# Reworking a nanobody against a GNAT-family acetyltransferase, one candidate at a time

The target is a Lachnospiraceae protein of the GNAT family, enzymes that typically transfer an acetyl group from acetyl-CoA. The binder is a nanobody, and both chains are numbered sequentially from their first residue. All structures here, and all differences in binding, are computed predictions, not measurements.

Target sequence: MRVVLKPVERDDITDKVMARFEQPQTTYYFITNGDEEVGVIRIVDKKDGSRKRISPIWVMSEYRNKGYARQAILEAERVYGANDWCLETILQEKGNLHLYESLGYHQTGRIDKINDRMDIVYYEKD

Starting nanobody: QVQLQESGGGLVQAGGSLRLSCTVSGRTPNTIESGWFRQAAGKGREFVAAMDINTGRKYHTDSVKGRFTISKDSAKNTMYLQMNSLKPEDTAVYYCAHLTVKRVGGSLRLTINWGQGTQVTVSS

In silico complex, binder last:
Amino acid sequence: MRVVLKPVERDDITDKVMARFEQPQTTYYFITNGDEEVGVIRIVDKKDGSRKRISPIWVMSEYRNKGYARQAILEAERVYGANDWCLETILQEKGNLHLYESLGYHQTGRIDKINDRMDIVYYEKD
Amino acid sequence: QVQLQESGGGLVQAGGSLRLSCTVSGRTPNTIESGWFRQAAGKGREFVAAMDINTGRKYHTDSVKGRFTISKDSAKNTMYLQMNSLKPEDTAVYYCAHLTVKRVGGSLRLTINWGQGTQVTVSS
């Protein structure tokens, strides 16, 4: 498995009104393995001293549980640097918690209760 | 075949609250972000709020931070925009949108599906 992040270009977008999802210092990538595009990762790097952010990371259902999300995060860290990352995720999605903790992310202790089924937890990696 | 339907708009006094809903009909298995946009009369469509479906990360434009909150109920396949402390400058048509991933041949593409919009009018 050799995961590479390929920047999403305008020609890969079917709707001209994508500018609002293309915020400053934000890049969408296709997660690739050889000729296969298996998912999407978005990285925010404001380059102002704030932490880099991963949000979202998404793998096509037929490619899930094969290590692609893990490798995409590791490749992002190789490209952007391994330190000073953050993200948020849903507490009730336990697989995501395990993935991030296995990669060295730790909960900050902040939890935002959204409704009876959804809490947002905050992670950082130094 | 994917249709987004907004509801909850209307006329409200300044300082009041509204909750917009966006319900999806049809299958959207590859949605990665959902959001709200608005368009005031004579102006372009502008970003209001978005949510990463898989990580829960929320984004709000600066002018609505602290007043508006995007949320989702996965059991109902419904996205919300809670709007508090409304101001006359919040008057607009509000649109929900889904950013989805589609495979076209051997390649992936990002696609936005838009709702039809719901009018919000804030009187002073």
């Amino acid at each position: 498995m050799r995961v590479v992040l390929k920047p999403v270009e305008r020609d890969d977008i079917t709707d001209k009104v994508m500018a609002r999802f293309e915020q400053p210092q934000t890049t969408y990538y296709f997660i690739t393995n050889g000729d296969e595009e298996v998912g999407v990762i978005r990285i925010v790097d404001k380059k102002d001293g704030s932490r880099k952010r991963i949000s979202p990371i998404w793998v096509m259902s037929e490619y899930r549980n094969k290590g692609y999300a893990r490798q995409a995060i590791l490749e992002a860290e190789r490209v952007y640097g391994a330190n000073d990352w953050c993200l948020e995720t849903i507490l009730q999605e336990k697989g995501n918690l395990h993935l991030y903790e296995s990669l060295g992310y730790h909960q900050t202790g902040r939890i935002d209760k959204i409704n009876d089924r959804m809490d947002i937890v905050y992670y950082e990696k130094d | 075949q994917v249709q987004l339907q907004e509801s909850g708009g209307g006329l409200v006094q300044a300082g009041g609250s509204l909750r917009l809903s966006c319900t999806v009909s049809g299958r959207t298995p590859n949605t990665i972000e959902s959001g709200w946009f608005r368009q005031a009369a004579g102006k372009g469509r502008e970003f209001v709020a978005a949510m990463d479906i898989n990580t829960g990360r929320k984004y709000h434009t600066d002018s609505v931070k602290g007043r508006f909150t995007i949320s989702k109920d996965s059991a109902k396949n419904t996205m919300y925009l809670q709007m508090n402390s409304l101001k006359p400058e919040d008057t607009a048509v509000y649109y929900c949108a889904h950013l989805t991933v589609k495979r076209v041949g051997g390649s992936l593409r990002l696609t936005i599906n838009w709702g039809q919009g719901t009018q919000v009018t804030v009187s002073s």

In the starting model, CDR3 does much of the work. The binder's Leu108 sits against the target's Phe30, Glu37, Gly39 and Met60, while its Arg109 and Leu110 run along the loop around Asp12 and Thr14. CDR1 places Asn30 and Ile32 on the target's Trp58, and Glu33 pairs with Arg42. CDR2 reaches Ser55 through Asp52 and Glu88 through Arg57.

Each candidate below is built on the best design so far.

## Aspartate in place of Ser107

Ser107 lies in the binder's CDR3, only loosely near the target's Glu37. The replacement adds a negative charge there. This candidate ranks about level with the starting design, which stays the best so far. Asp107 now sits close to Glu37, a like charge, so a benefit would be surprising; the contacts don't show what offsets the repulsion.

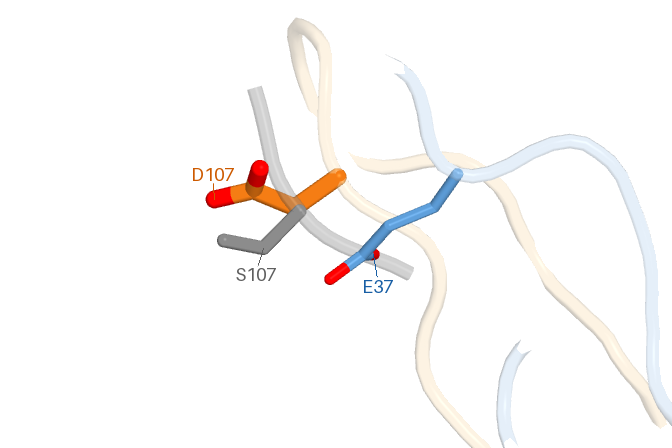
Aspartate in place of the binder's Ser107 (old side chain gray, new one orange), with the target's Glu37 in blue. Only one of the repeated predictions is pictured each time, with dashes for its possible hydrogen bonds; some don't hold up in repeat predictions, and the text doesn't count them.

## Leucine in place of Arg103, valine in place of Ser107

Both positions are in CDR3. The Arg103 side chain hydrogen-bonds to the backbone of the target's Glu37, and Ser107 sits loosely beside the same residue. The candidate ranks worse and is dropped. The model doesn't settle on a clear placement, so no new contacts can be read. A likely factor is that leucine cannot make arginine's hydrogen bond, though the two replacements aren't separated.

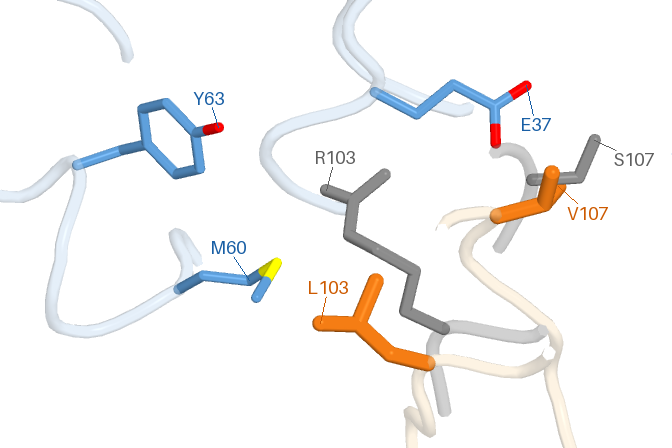
Leucine in place of Arg103 and valine in place of Ser107, with the target's Glu37, Met60 and Tyr63.

## Threonine in place of Asn30, valine in place of Ile32

These CDR1 residues both rest on the target's Trp58. With the two replaced, the candidate underperforms the best design so far in silico, and the start is kept. Again the predicted placement is too uncertain to interpret. Both new side chains are smaller, which may leave Trp58 less well covered; which one matters more is unknown.

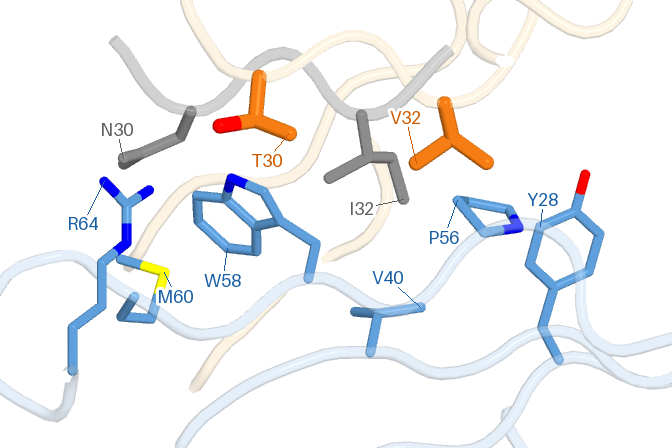
Threonine in place of Asn30 and valine in place of Ile32, with the target's Tyr28, Val40, Pro56, Trp58, Met60 and Arg64.

## Phenylalanine in place of Tyr59, tryptophan in place of Leu108

Tyr59, in CDR2, hydrogen-bonds to the target's Arg42. Leu108, in CDR3, packs among Phe30, Glu37, Gly39 and Met60, and its backbone bonds to Glu37. This candidate is expected to be a weaker binder, so nothing carries forward. No dependable pose emerges. Phenylalanine lacks the hydroxyl that tyrosine offers Arg42, and tryptophan may be too bulky for leucine's place; either could contribute.

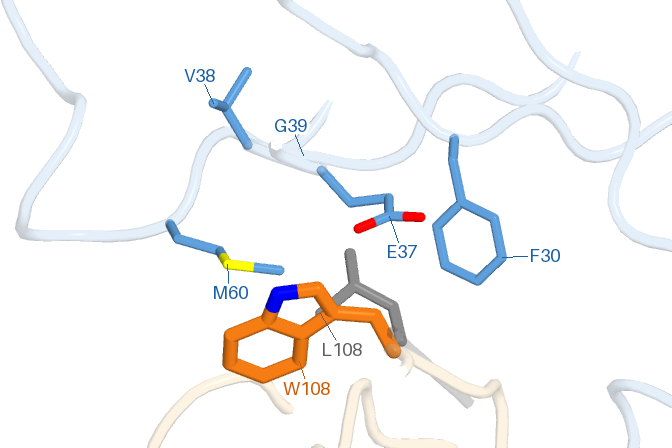
Tryptophan in place of Leu108, with the target's Phe30, Glu37, Val38, Gly39 and Met60.

## Phenylalanine in place of Lys58, arginine in place of Ser107

Lys58, in CDR2, has no steady contact with the target, and Ser107 is still the loose neighbor of Glu37. Here the candidate ranks better and becomes the best design so far. Phe58 touches nothing steadily either, whereas Arg107 forms salt bridges with the target's Asp12 and Glu37, despite lying near the like-charged Lys6. Those opposite charges are the likelier source of the gain, but the pair was not split.

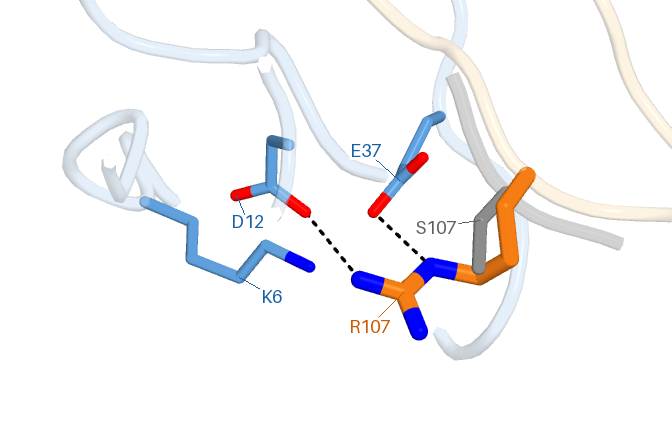
Arginine in place of Ser107, with the target's Lys6, Asp12 and Glu37.

## Glutamate in place of Asp52

Asp52, in CDR2, hydrogen-bonds to the target's Ser55 and packs on Pro56. Lengthening it by one carbon gives a candidate that outperforms its parent in silico, and glutamate is carried forward. Glu52 keeps both contacts and adds a salt bridge with Arg42, probably because the longer side chain reaches farther with the same charge. Nearby, the binder's Asn30 gains hydrogen bonds to Trp58 and to the backbone of Ser61.

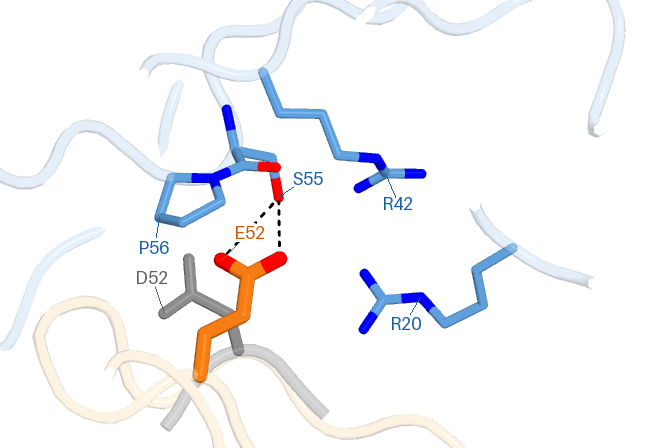
Glutamate in place of Asp52, with the target's Arg20, Arg42, Ser55 and Pro56.

## Tyrosine in place of Arg57

Arg57, in CDR2, forms a salt bridge with the target's Glu88 and packs on it, while also lying close to the like-charged Arg53. The candidate ranks worse, so Arg57 stays. Tyr57 still packs on Arg53 and Glu88, but a neutral ring cannot replace the salt bridge. That loss seems to outweigh any relief from the charge clash with Arg53.

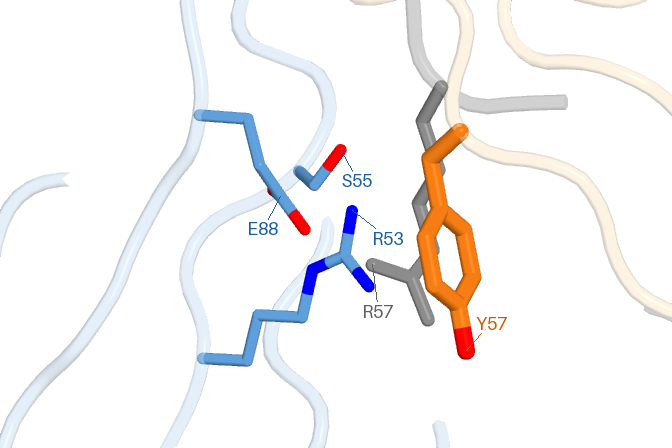
Tyrosine in place of Arg57, with the target's Arg53, Ser55 and Glu88.

## Phenylalanine in place of Asn54

Asn54, in CDR2, packs on the target's Trp58. Its side chain hydrogen-bonds to the backbone of Ile57, and its own backbone bonds to Thr89. The replacement is predicted to make a much weaker binder, and it is rejected. Phe54 still packs on Trp58 but has no polar group to bond with Ile57, a plausible cause. The binder's Asn30 also loses its contacts with Trp58, Met60 and Ser61.

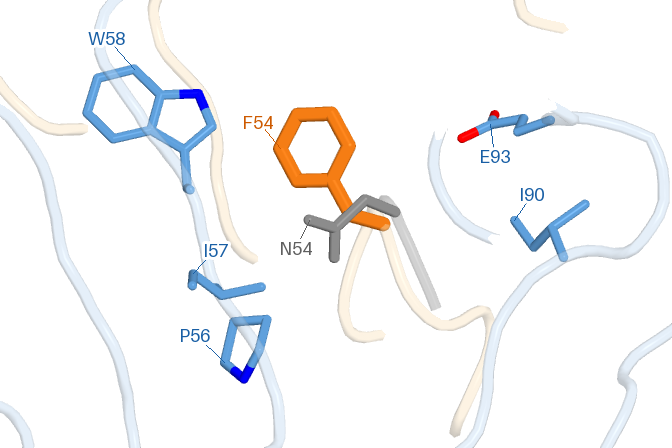
Phenylalanine in place of Asn54, with the target's Pro56, Ile57, Trp58, Ile90 and Glu93.

## Serine in place of Thr55 and of Tyr59

Both are CDR2 positions. Thr55 packs on the target's Pro56 and Glu88, and Tyr59 hydrogen-bonds to Arg42. Trimming them leaves the ranking about unchanged, and the best design so far keeps its place. Ser55 and Ser59 make only loose contacts, and a salt bridge between the binder's Lys72 and the target's Glu93 disappears. The contacts alone would suggest a loss, so they don't explain this result.

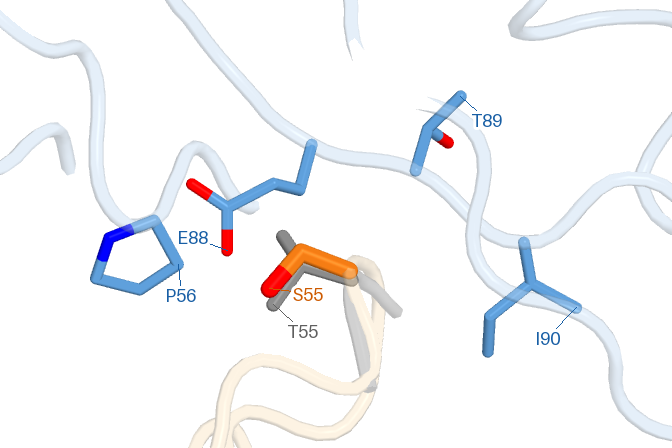
Serine in place of Thr55, with the target's Pro56, Glu88, Thr89 and Ile90.

## Lysine in place of Val101, alanine in place of Arg109

In CDR3, Val101 packs on the target's Val40 and Met60, and the Arg109 side chain hydrogen-bonds to the backbone of Asp11. Far worse is where this candidate ranks, and both original residues remain. The model gives no reliable placement. Lysine puts a charge among greasy side chains, and alanine cannot make arginine's hydrogen bond; the blame cannot be divided.

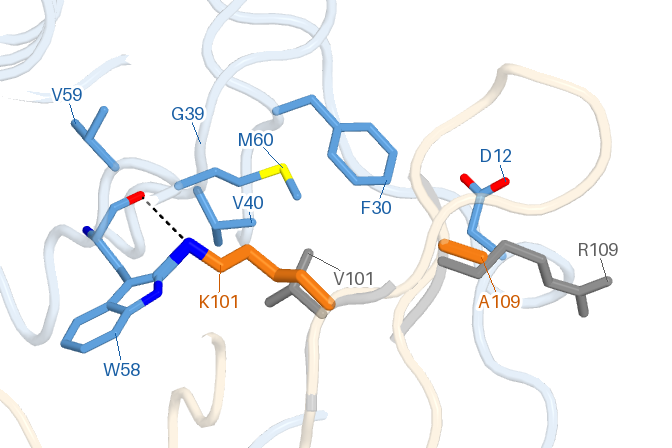
Lysine in place of Val101 and alanine in place of Arg109, with the target's Asp12, Phe30, Gly39, Val40, Trp58, Val59 and Met60.

## Asparagine in place of Thr55, lysine in place of Arg109

Thr55 packs on the target's Pro56 and Glu88; Arg109 bonds to the Asp11 backbone. This candidate is expected to be a stronger binder and is the new best design so far. Lys109 keeps the Asp11 bond and adds a salt bridge with Asp12, while Asn55 makes only loose contacts. The new charge pair is the likelier help, though the replacements came together and the Lys72 to Glu93 salt bridge is lost.

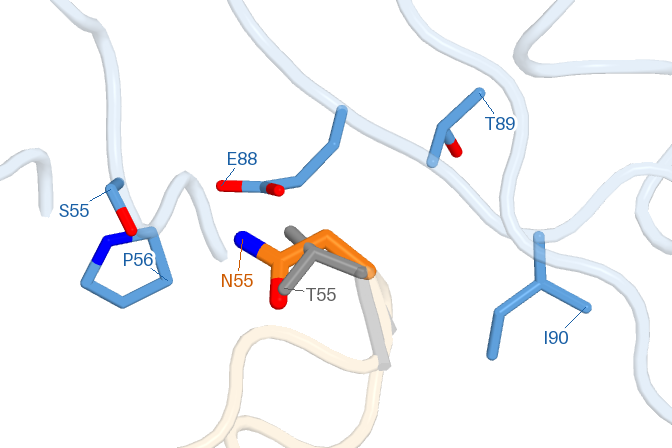
Asparagine in place of Thr55, with the target's Ser55, Pro56, Glu88, Thr89 and Ile90.

## Tyrosine in place of Glu33, serine in place of Tyr59

Glu33, in CDR1, now pairs with the target's Arg20. Tyr59 packs on Arg20 and hydrogen-bonds to Arg42 and Ser55. The candidate ranks about the same, so neither replacement is kept. Tyr33 hydrogen-bonds to Tyr28 and Arg42 and packs on Tyr28 and Pro56, while Ser59 has no steady contact. The new tyrosine may simply make up for what was lost.

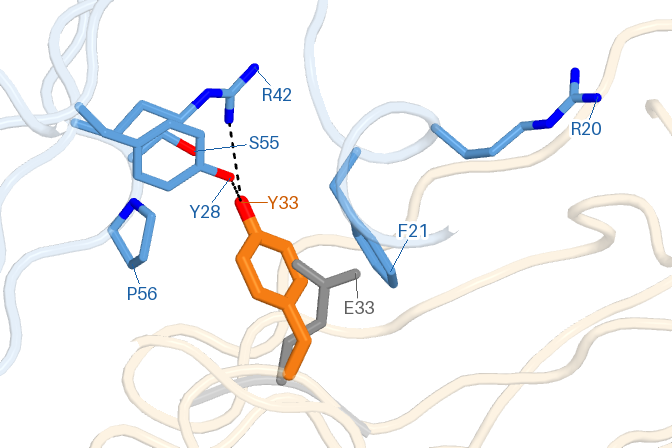
Tyrosine in place of Glu33, with the target's Arg20, Phe21, Tyr28, Arg42, Ser55 and Pro56.

## Threonine in place of Ile112

Ile112, near the end of CDR3, packs on the target's Asp15 and Val17. Its replacement ranks better and is carried forward. The Thr112 side chain hydrogen-bonds to the backbone of Asp15 and still packs on Asp15 and Met18. A small polar side chain probably suits this exposed loop better than a purely greasy one. The Lys72 to Glu93 salt bridge also returns.

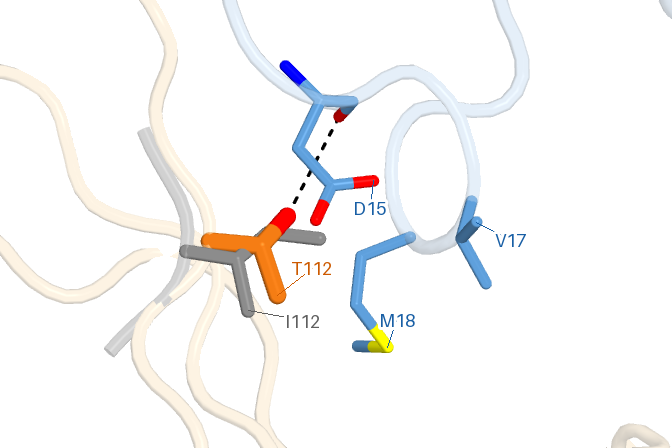
Threonine in place of Ile112, with the target's Asp15, Val17 and Met18.

## Alanine in place of Gly56, proline in place of Thr111

Gly56, in CDR2, lies loosely near the target's Ile90, Met118 and Ile120; Thr111, in CDR3, is loosely near Thr14. In silico the candidate underperforms, and both go back. Ala56 does pack on Ile90 and Ile120, and Pro111 stays near Thr14. Elsewhere, however, the binder's Arg103 loses a salt bridge with the target's Glu62, which may account for some of the drop.

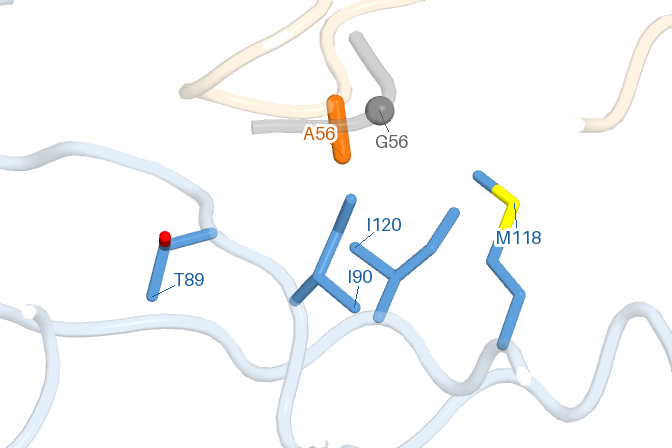
Alanine in place of Gly56, with the target's Thr89, Ile90, Met118 and Ile120.

## Tyrosine in place of Leu108

Leu108 still packs on the target's Phe30, Glu37, Gly39 and Met60, with its backbone bonded to Glu37. Swapping in tyrosine leaves the candidate roughly level, and leucine stays. Tyr108 packs only on Glu37 and Met60, the backbone bond goes, and Arg103 loses its bonds to Glu37 and Glu62. Why this costs so little is not evident from the contacts.

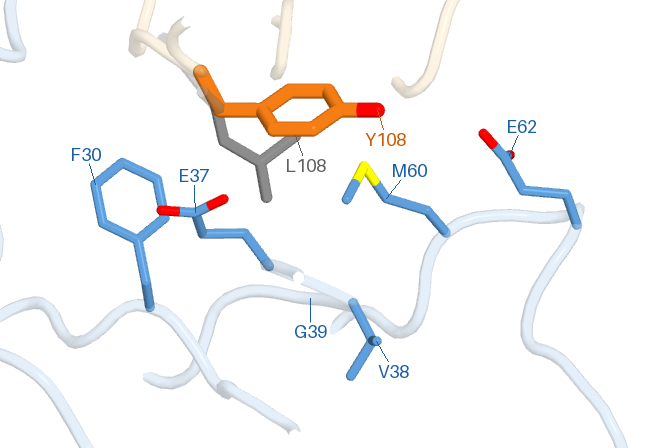
Tyrosine in place of Leu108, with the target's Phe30, Glu37, Val38, Gly39, Met60 and Glu62.

## Serine in place of Tyr59, glutamine in place of Arg103

Tyr59 packs on the target's Arg20 and bonds to Arg42. Arg103 bonds to the Glu37 backbone and forms a salt bridge with Glu62. The candidate is expected to be a weaker binder and is not kept. Ser59 bonds to Arg20, but Gln103 sits only loosely near Met60. Neutral glutamine cannot form the salt bridge, a likely part of the loss, though this pair was not separated.

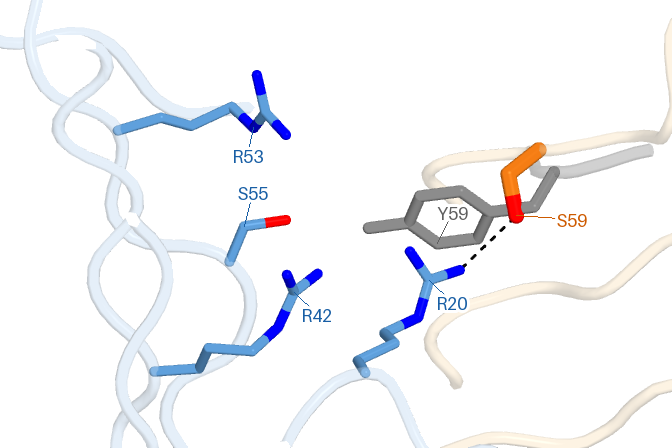
Serine in place of Tyr59, with the target's Arg20, Arg42, Arg53 and Ser55.

## The overall best design

The best design overall is the candidate with threonine at 112. It also carries Glu52, Asn55, Phe58, Arg107 and Lys109, and it ranks far better than the start.

Final nanobody: QVQLQESGGGLVQAGGSLRLSCTVSGRTPNTIESGWFRQAAGKGREFVAAMEINNGRFYHTDSVKGRFTISKDSAKNTMYLQMNSLKPEDTAVYYCAHLTVKRVGGRLKLTTNWGQGTQVTVSS

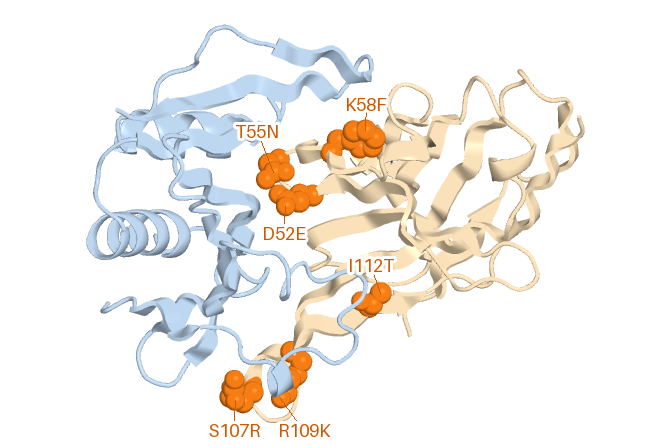
The whole final complex, target pale blue and binder pale orange, with the side chains that differ from the start as orange spheres.

## What this target wants from a binder

The predictions favor matching charge along the target's acidic edge. Positive side chains at 107 and 109 can pair with Asp12 and Glu37, though each arrived with a partner replacement. Arginine at 103 looks worth keeping: both candidates without it rank worse, each with a second change. Arg57 has a clearer case, since tyrosine alone costs predicted binding opposite Glu88.

Facing Arg42, a long acidic side chain at 52 is favored over a shorter one. Asn54 should keep its polar side chain. At 112, small and polar beats greasy.

Around Trp58, Val40 and Met60, the modelled interface uses Asn30, Ile32 and Val101; changes there rank worse, but only in pairs. Leucine at 108 fits well, and tyrosine is tolerated. Position 59 appears forgiving, since serine there twice accompanies an unchanged ranking.

Avoid removing charges that have a partner, and avoid trading a hydrogen-bonding side chain for a greasy one without a replacement contact.